# Covering a hydrophobic patch on an anti-sigma factor antagonist

A binder that covers a greasy surface with a charged rim has two jobs. It must fit nonpolar side chains closely enough to displace water, and it must leave the surrounding charges either solvated or paired. The target here, an anti-sigma factor antagonist from Pseudomonadota, poses this problem on a largely helical face, where leucines, isoleucines and a phenylalanine lie among serines and charged residues.

Target sequence: MEITEDKIDGQVVISLSGRIDSTAAVEFEEKLIEIIDKGNNTMIIDFLRIQFISSAGLRVLLLAAKKVKPYGGKIVLCDMSKDVREVFDISGFSSIFDIQDNVTAAVAAIKKAN

Starting binder, 63 residues in three helices: MNYFELLIEVSDDFEEFEDFLAFILTFARRELREGGKSKEEVMEEVKEFVREFLRERGIPVPQ

Here is the predicted structure of the unmutated complex.
């Protein structure tokens, strides 16, 4: 799995590529914790190139959401395939995360909340 | 209160939390593919699994 970090319109954007299996979840967690520890409590996670997410990957997202909440932070997800989005829908996690169609919509959602 | 928000807040207290996540994902995927249930029916069953998980561990669950 590949992870890249960018800044788009002042927002941290994390782009993921590949599969978020149990092994990849370790690297994913380390990256998100690193970003949060630098003082970034709001970020966008782009799923454009993600085909699969495991329960371990979902747990990483939940951990990150829990870590940013005390600081008024927010994690916005975007660009989910139908199959990945269905995982969030049927597991009930769609009610927890702000899921947007694309990065542009995700940036707009963050600005609207501010 | 959202059941899933409560689940997240207490998740560190339980060793079996990741196993529970794996269970609900496996259950939900199977039921949609093979079980003849609608997405809405599966989502309601997942909610009941979360409620039961919390109740069994002594955590008050909103109705």
């Amino acid at each position: 799995m590949e992870i890249t970090e960018d800044k788009i319109d002042g927002q941290v954007v994390i782009s993921l590529s590949g599969r978020i299996d149990s092994t990849a979840a370790v690297e994913f967690e380390e990256k998100l914790i690193e970003i949060i520890d630098k003082g970034n409590n709001t970020m966008i996670i782009d799923f454009l190139r993600i085909q699969f997410i495991s329960s371990a990957g979902l747990r990483v997202l939940l951990l990150a959401a829990k870590k940013v909440k005390p600081y008024g932070g927010k994690i916005v997800l975007c660009d989910m395939s139908k199959d990945v989005r269905e995982v969030f829908d049927i597991s009930g996690f769609s009610s927890i995360f702000d899921i947007q169609d694309n990065v542009t919509a995700a940036v707009a959602a963050i600005k609207k909340a501010n | 209160m959202n059941y899933f928000e409560l689940l997240i807040e207490v998740s560190d207290d339980f060793e079996e939390f990741e196993d529970f996540l794996a269970f609900i994902l496996t259950f939900a995927r199977r039921e949609l593919r093979e079980g003849g249930k609608s997405k809405e029916e599966v989502m309601e069953e997942v909610k009941e699994f979360v409620r039961e998980f919390l109740r069994e561990r002594g955590i008050p669950v909103p109705q």

Every structure and every verdict on binding below comes from prediction, and nothing has been measured.

In the starting model, the binder's first helix lays Phe4 against target Ser91, Gly92 and Ile96, and Ile8 against target Leu62, Lys66 and Ile96. Asp12, in the following loop, forms a salt bridge with target Lys66. The second helix runs from target Arg59 past Ser55 to Ile90, and the third reaches target Asp89, Ile90 and Ser91.

Each mutant is compared with the reference, the best design up to that point, which is initially the starting binder. All changes are made in the binder.

## 1. K39L and P62S

This mutant ranks level with the reference and is not kept. Lys39, in the third helix, forms a salt bridge with target Asp89, whereas leucine only grazes target Ile90. Loop position 62 makes no lasting contact as proline or serine. The bridge may be worth little, as exposed ion pairs often are, although shifts in the second helix's contacts could mask its loss.

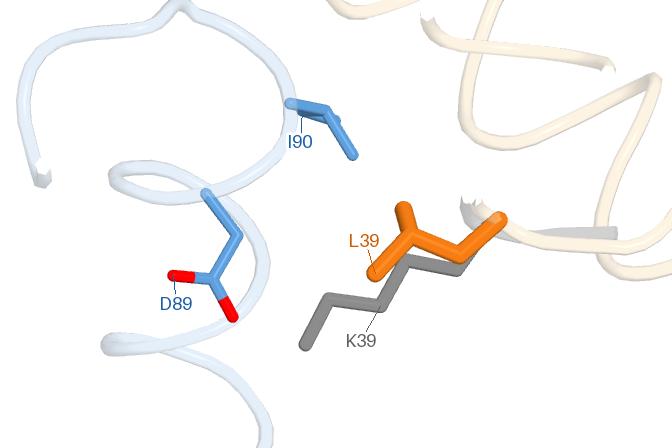
K39L beside target Asp89 and Ile90, with the old side chain gray, the new one orange and target residues blue. Throughout, dashed lines are the polar contacts of just the one model drawn; only those that persist from model to model count as bonds in the text.

## 2. S11K

S11K comes out behind in the prediction and is dropped. Ser11, in the loop after the first helix, lightly touches target Lys66. With lysine there, the binder cannot be placed reliably. A long cationic side chain may be unwelcome so near another positive charge.

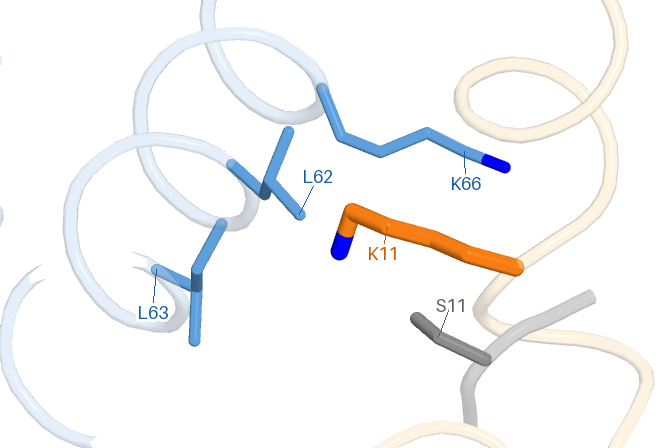
S11K with target Leu62, Leu63 and Lys66.

## 3. I8W and E9D

The ranking is essentially unchanged, and the reference stays. In the first helix, Trp8 keeps isoleucine's contacts with target Leu62 and Ile96 and the backbone hydrogen bond to target Lys66, while trading its packing against that lysine for target Phe93. Asp9 loses the backbone hydrogen bond that Glu9 makes with the same lysine, and Phe4 parts from target Ile96. There seems to be room for a large ring, but the pair brings no net gain.

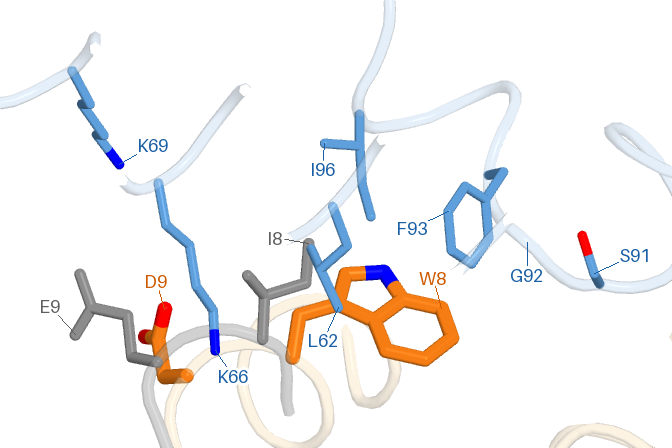
I8W and E9D with target Leu62, Lys66, Phe93, Ile96 and nearby residues.

## 4. E5K

E5K ranks higher and becomes the reference. This first-helix position is marginal in both models: glutamate brushes target Ile96, and lysine brushes target Ser95. Farther away, binder Leu21, Ile24 and Leu32 gain contacts with target Leu62, Ser91 and Val87 respectively, while Lys39 stops resting against target Asp89. The local contacts do not explain the gain. One possibility is that lysine eases repulsion within a very acidic binder.

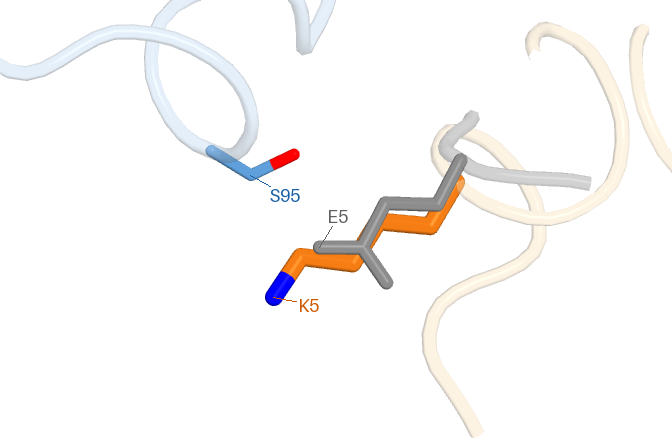
E5K beside target Ser95.

## 5. S11A

The alanine mutant comes out ahead in the prediction and is carried forward. The loop residue's faint contact moves from target Lys66 to Leu63. Binder Leu21 gains target Ser55, and Ile8 gives up its backbone hydrogen bond to target Lys66. Together with the lysine result, this suggests that position 11 suits a small nonpolar group, which can approach a leucine with no hydroxyl or charge to desolvate.

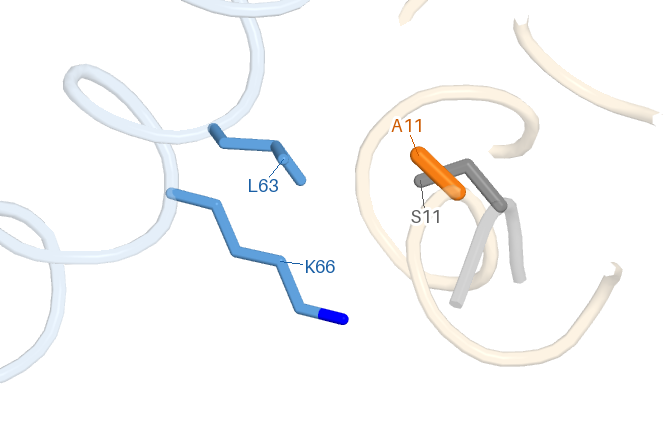
S11A with target Leu63 and Lys66.

## 6. A22D and V46A

Together these changes rank lower, and both are discarded. Position 22, in the second helix, only skims target Ser55 as either residue. In the third helix, Val46 rests against target Ser91, but the shorter alanine merely grazes target Ile90. Binder Leu21 also loses target Arg59 and Leu62. Lost packing and an unpaired carboxylate are both plausible costs, and this mutant cannot separate them.

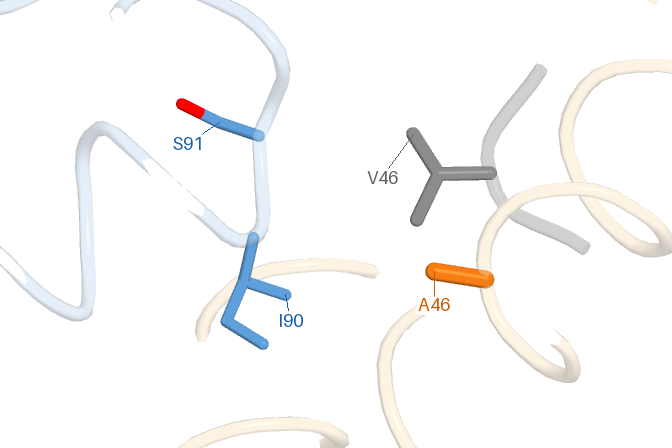
V46A with target Ile90 and Ser91.

## 7. F14A and F17L

The double mutant ranks higher and takes over as the reference. Both positions lie early in the second helix. Phe14 has no persistent partner on the target, yet Ala14 sits against target Arg59. Leu17 keeps Phe17's contact with that arginine but lets go of target Leu62, which binder Leu7 now meets.

Binder Glu18 also gains a salt bridge with target Arg59 and a backbone hydrogen bond with target Ser55. Removing the rings may let the helix settle where these polar groups can pair, though neither change can be credited alone.

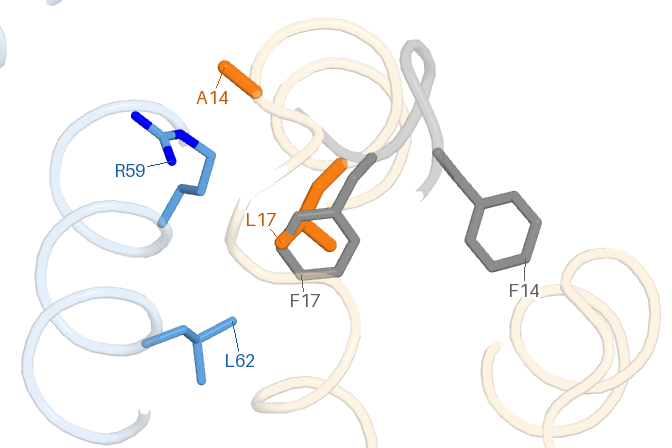
F14A and F17L with target Arg59 and Leu62.

## 8. K39L

On its own and in this newer background, K39L comes out ahead in the prediction and is retained. Lys39 no longer holds any regular contact with the target, and leucine again just brushes target Ile90. The first mutant sacrificed a salt bridge for this leucine, whereas here there is none to lose. That may account for the difference, though so light a contact explains little of the gain.

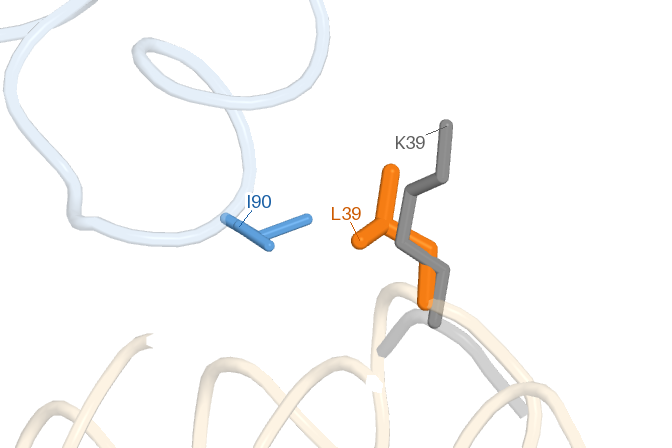
K39L beside target Ile90.

## 9. R29F

R29F ranks far lower and is rejected. In the reference, Arg29 of the second helix lies against target Ile90, and the mutant yields no dependable binding geometry. Arginine combines a flexible hydrocarbon stem with a charged tip that can stay in water. Phenylalanine offers only a rigid nonpolar ring, which may suit this border poorly, with acidic target Glu86 nearby.

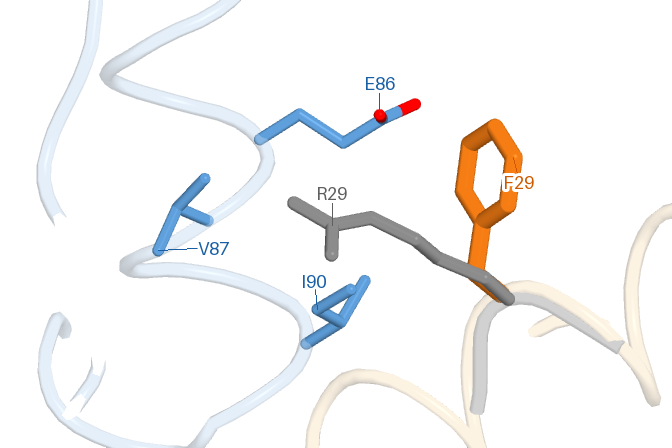
R29F laid onto the reference pose, with target Glu86, Val87 and Ile90.

## 10. E18N

This mutant falls far behind in the prediction, so Glu18 stays. The glutamate, in the second helix, lies against target Ala56 and Arg59, pairs with the arginine's charge and makes a backbone hydrogen bond with target Ser55. The asparagine mutant has no trustworthy pose. Being shorter and neutral, asparagine cannot reproduce the salt bridge, which is the likely cost.

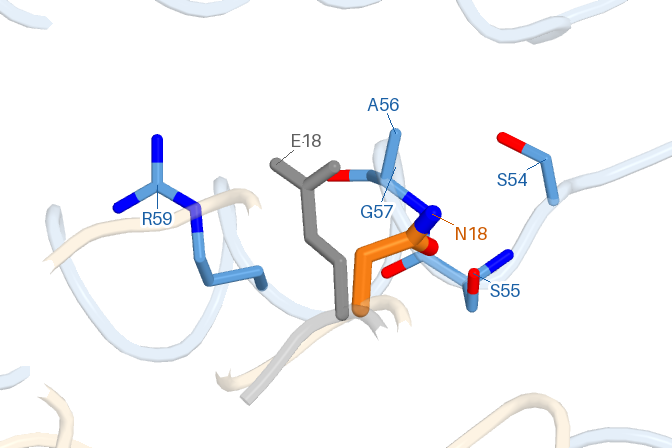
E18N laid onto the reference pose, with target Ser55, Ala56, Arg59 and their neighbours.

## 11. F4S

With F4S the design ranks much lower, and the change is not adopted. In the first helix, Phe4 spreads across target Ser91, Gly92 and Ile96, while serine reaches only the isoleucine. Binder Met43 also loses target Ile90. Glycine leaves the target's backbone open to a flat ring, and a small polar residue probably leaves that surface uncovered.

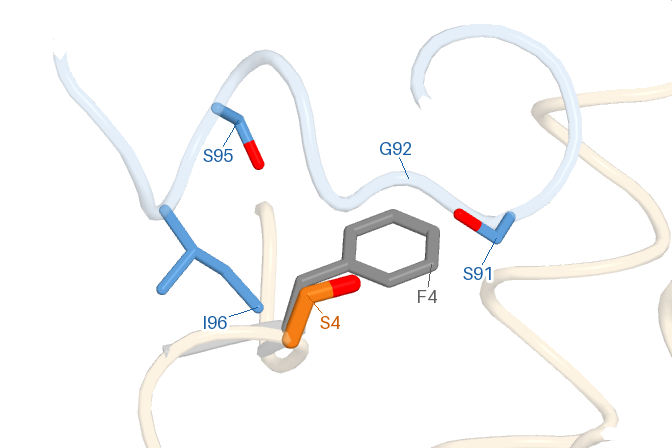
F4S with target Ser91, Gly92, Ser95 and Ile96.

## 12. A28G and R29F

The pair comes out far behind in the prediction and is set aside. Ala28 and Arg29 both meet target Ile90 from the second helix, and the mutant cannot be positioned with confidence. Glycine removes a methyl group and tends to weaken helices, but R29F alone already produces a large drop, so the effect of A28G is unknown.

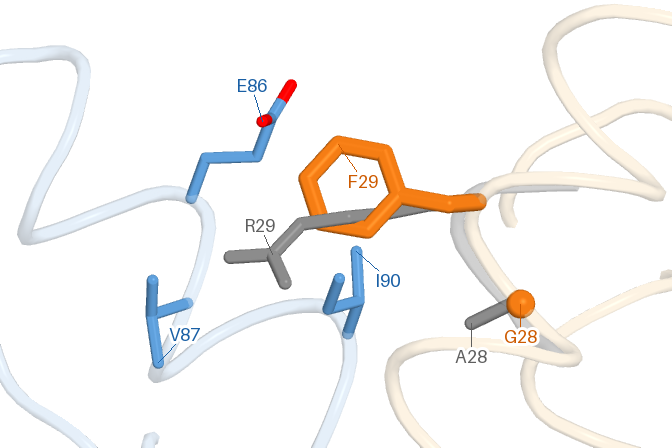
A28G and R29F laid onto the reference pose, with target Glu86, Val87 and Ile90.

## 13. K5M and R29Y

The reference stands, as this mutant ranks far lower. Lys5 by now rests against target Ile96, and Arg29 against target Ile90. With both replaced, no credible arrangement emerges. Each change removes a positive charge, and tyrosine at 29 may share phenylalanine's difficulty despite its hydroxyl. The loss cannot be assigned to either position.

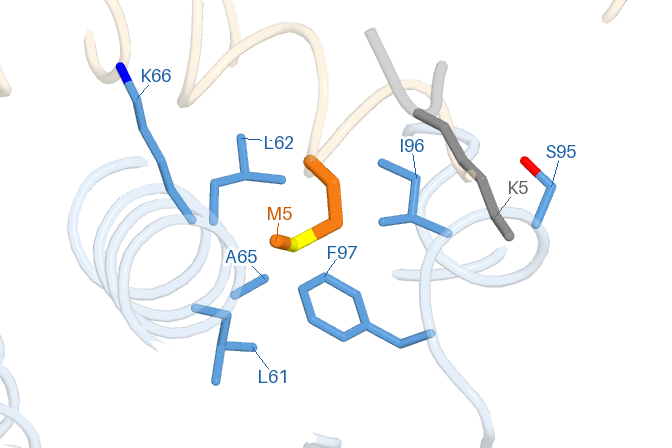
K5M laid onto the reference pose, with target Leu62, Lys66, Ser95, Ile96 and surrounding residues.

## 14. L6K

L6K ranks much lower and is abandoned. Leu6, in the first helix, has no sustained contact with the target, yet the mutant's placement becomes uncertain. Interface contacts offer no explanation. The leucine may support the binder's own fold, and so help position neighbours such as Phe4 and Leu7.

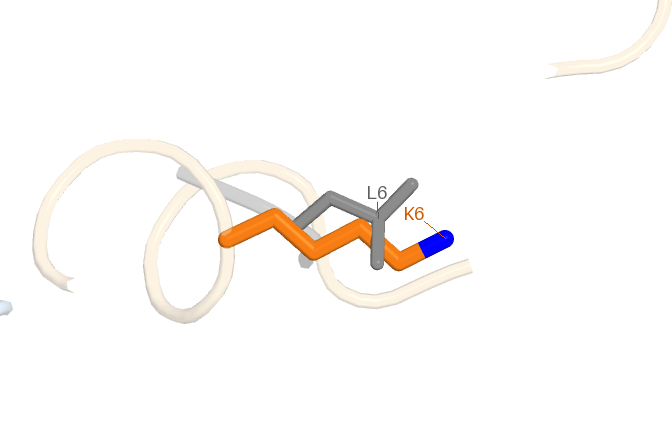
L6K laid onto the reference pose, with no target residue near enough to be drawn.

## 15. R29L

Leucine at 29 puts the design far behind in the prediction, and arginine remains. Although leucine would seem a natural partner for target Ile90, which Arg29 touches, the mutant finds no reliable pose. Aromatic bulk is therefore unlikely to be the whole problem. Every replacement so far lacks arginine's charge and reach, and either may matter, although the reference shows no salt bridge from this residue.

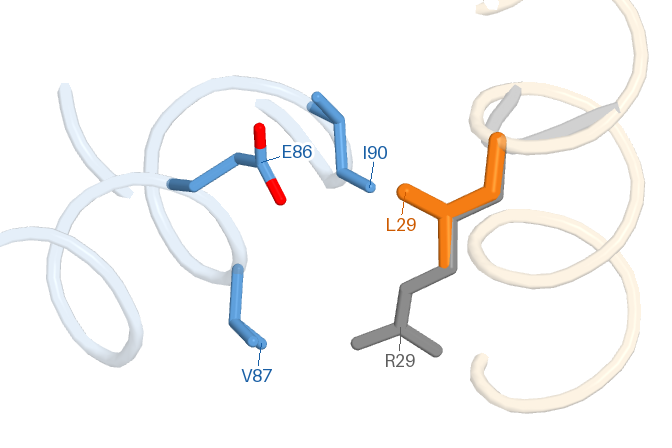
R29L laid onto the reference pose, with target Glu86, Val87 and Ile90.

## 16. L7M and L21Y

This combination ranks far lower and is not kept. Leu7 touches target Leu62, a contact that methionine fails to hold. Leu21, in the middle of the second helix, nests among target Ser55, Leu58, Arg59 and Phe93. Tyrosine keeps only Phe93 of these, and reaches target Ser91, hydrogen-bonding to its backbone.

In the first helix, Asn2 loses its hydrogen bond to the backbone of target Ser95, and Phe4 loses target Ile96. The new hydrogen bond apparently cannot repay the disturbed packing, for which either change could be responsible.

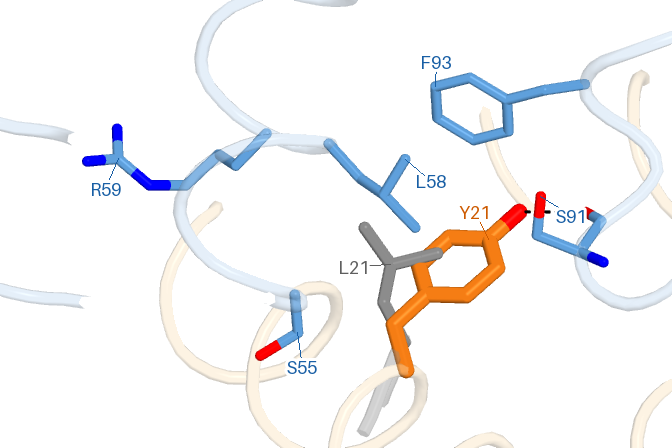
L21Y with target Ser55, Leu58, Arg59, Ser91 and Phe93.

## 17. I8L and M43Q

The mutant comes out behind in the prediction, leaving the reference in place. Leu8 retains isoleucine's contacts with target Ala65 and Lys66 but exchanges target Ile96 for Leu62. In the third helix, Gln43 trades methionine's contact with target Ile90 for a hydrogen bond to the backbone of target Asp89. Binder Glu9 also loses a salt bridge with target Lys69. Poorer coverage of the target's isoleucines is a possible cause, but the changes are not tested separately.

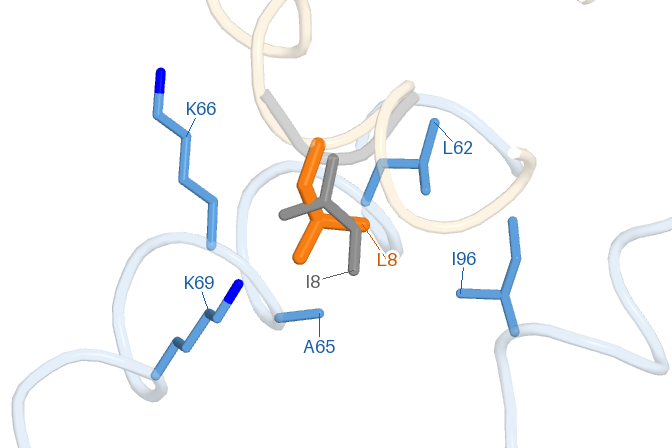
I8L with target Leu62, Ala65, Lys66, Lys69 and Ile96.

## 18. L7I

L7I ranks far lower and is discarded. Leu7 lies against target Leu62, whereas its isomer leaves the binder without a well-defined pose. Isoleucine branches next to the backbone, which may crowd the first helix or shift its methyl groups away from the target. Shape seems to matter here beyond hydrophobicity alone.

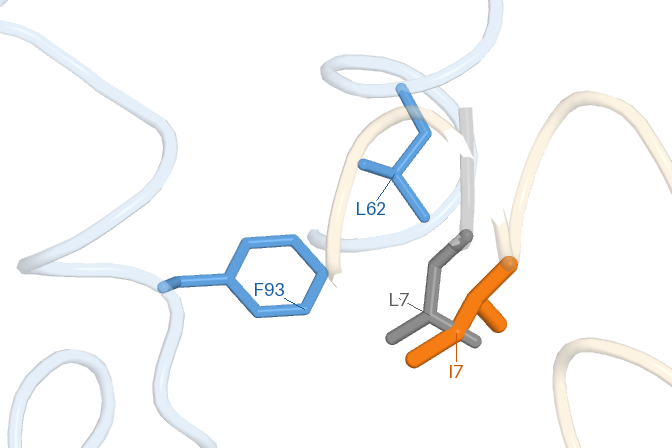
L7I laid onto the reference pose, with target Leu62 and Phe93.

## 19. E16P and R29F

These changes come out far behind in the prediction, and neither is kept. Glu16 makes no regular target contact, Arg29 meets target Ile90, and the mutant has no convincing placement. Proline lacks an amide hydrogen and could distort the second helix, but R29F is sufficient for a large drop, so proline's contribution cannot be judged.

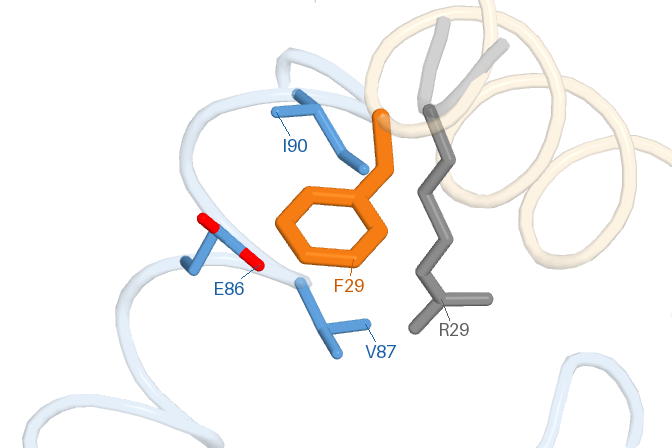
R29F laid onto the reference pose, with target Glu86, Val87 and Ile90.

## What this target asks of a binder

The best design is mutant 8, carrying E5K, S11A, F14A, F17L and K39L. It ranks far higher than the starting binder, and its interface is predicted with confidence.

Final sequence: MNYFKLLIEVADDAEELEDFLAFILTFARRELREGGKSLEEVMEEVKEFVREFLRERGIPVPQ

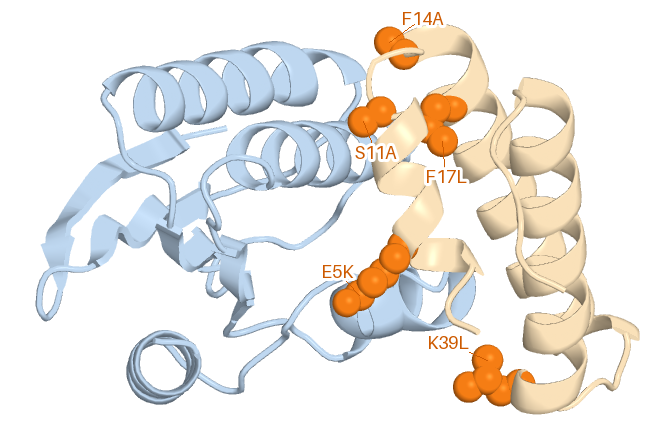
The final complex, with the target pale blue, the binder pale orange and side chains that differ from the start as orange spheres.

The predictions favor well-shaped nonpolar side chains over the centre of the site. Single changes support a ring at binder position 4, over target Gly92 and Ile96, and leucine at 7, against target Leu62. Binder Ile8 meets target Ala65, Lys66 and Ile96, and Leu21 meets target Leu58 and Phe93, while Leu25, Ala28 and Met43 gather around target Ile90. These are best kept, although none is tested in isolation.

At the rim, the models favor acidic partners for the target's basic residues, above all binder Glu18 for target Arg59. Binder Asp12 and Glu9 likewise pair with target Lys66 and Lys69. Modest side chains do well nearby: Ala11 lies against target Leu62 and Leu63 with a backbone hydrogen bond to Arg59, and Ala14 and Leu17, favored as a pair, also meet that arginine. Elsewhere in the binder, arginine is strongly preferred at 29, lysine ranks above glutamate at 5, and leucine ranks above an unpaired lysine at 39.

The predictions argue against lysine at 6 or 11, serine at 4, isoleucine at 7, asparagine at 18, and phenylalanine or leucine at 29. They also caution against trading nonpolar packing for a new hydrogen bond, and against assuming that a residue with no target contact is free to change.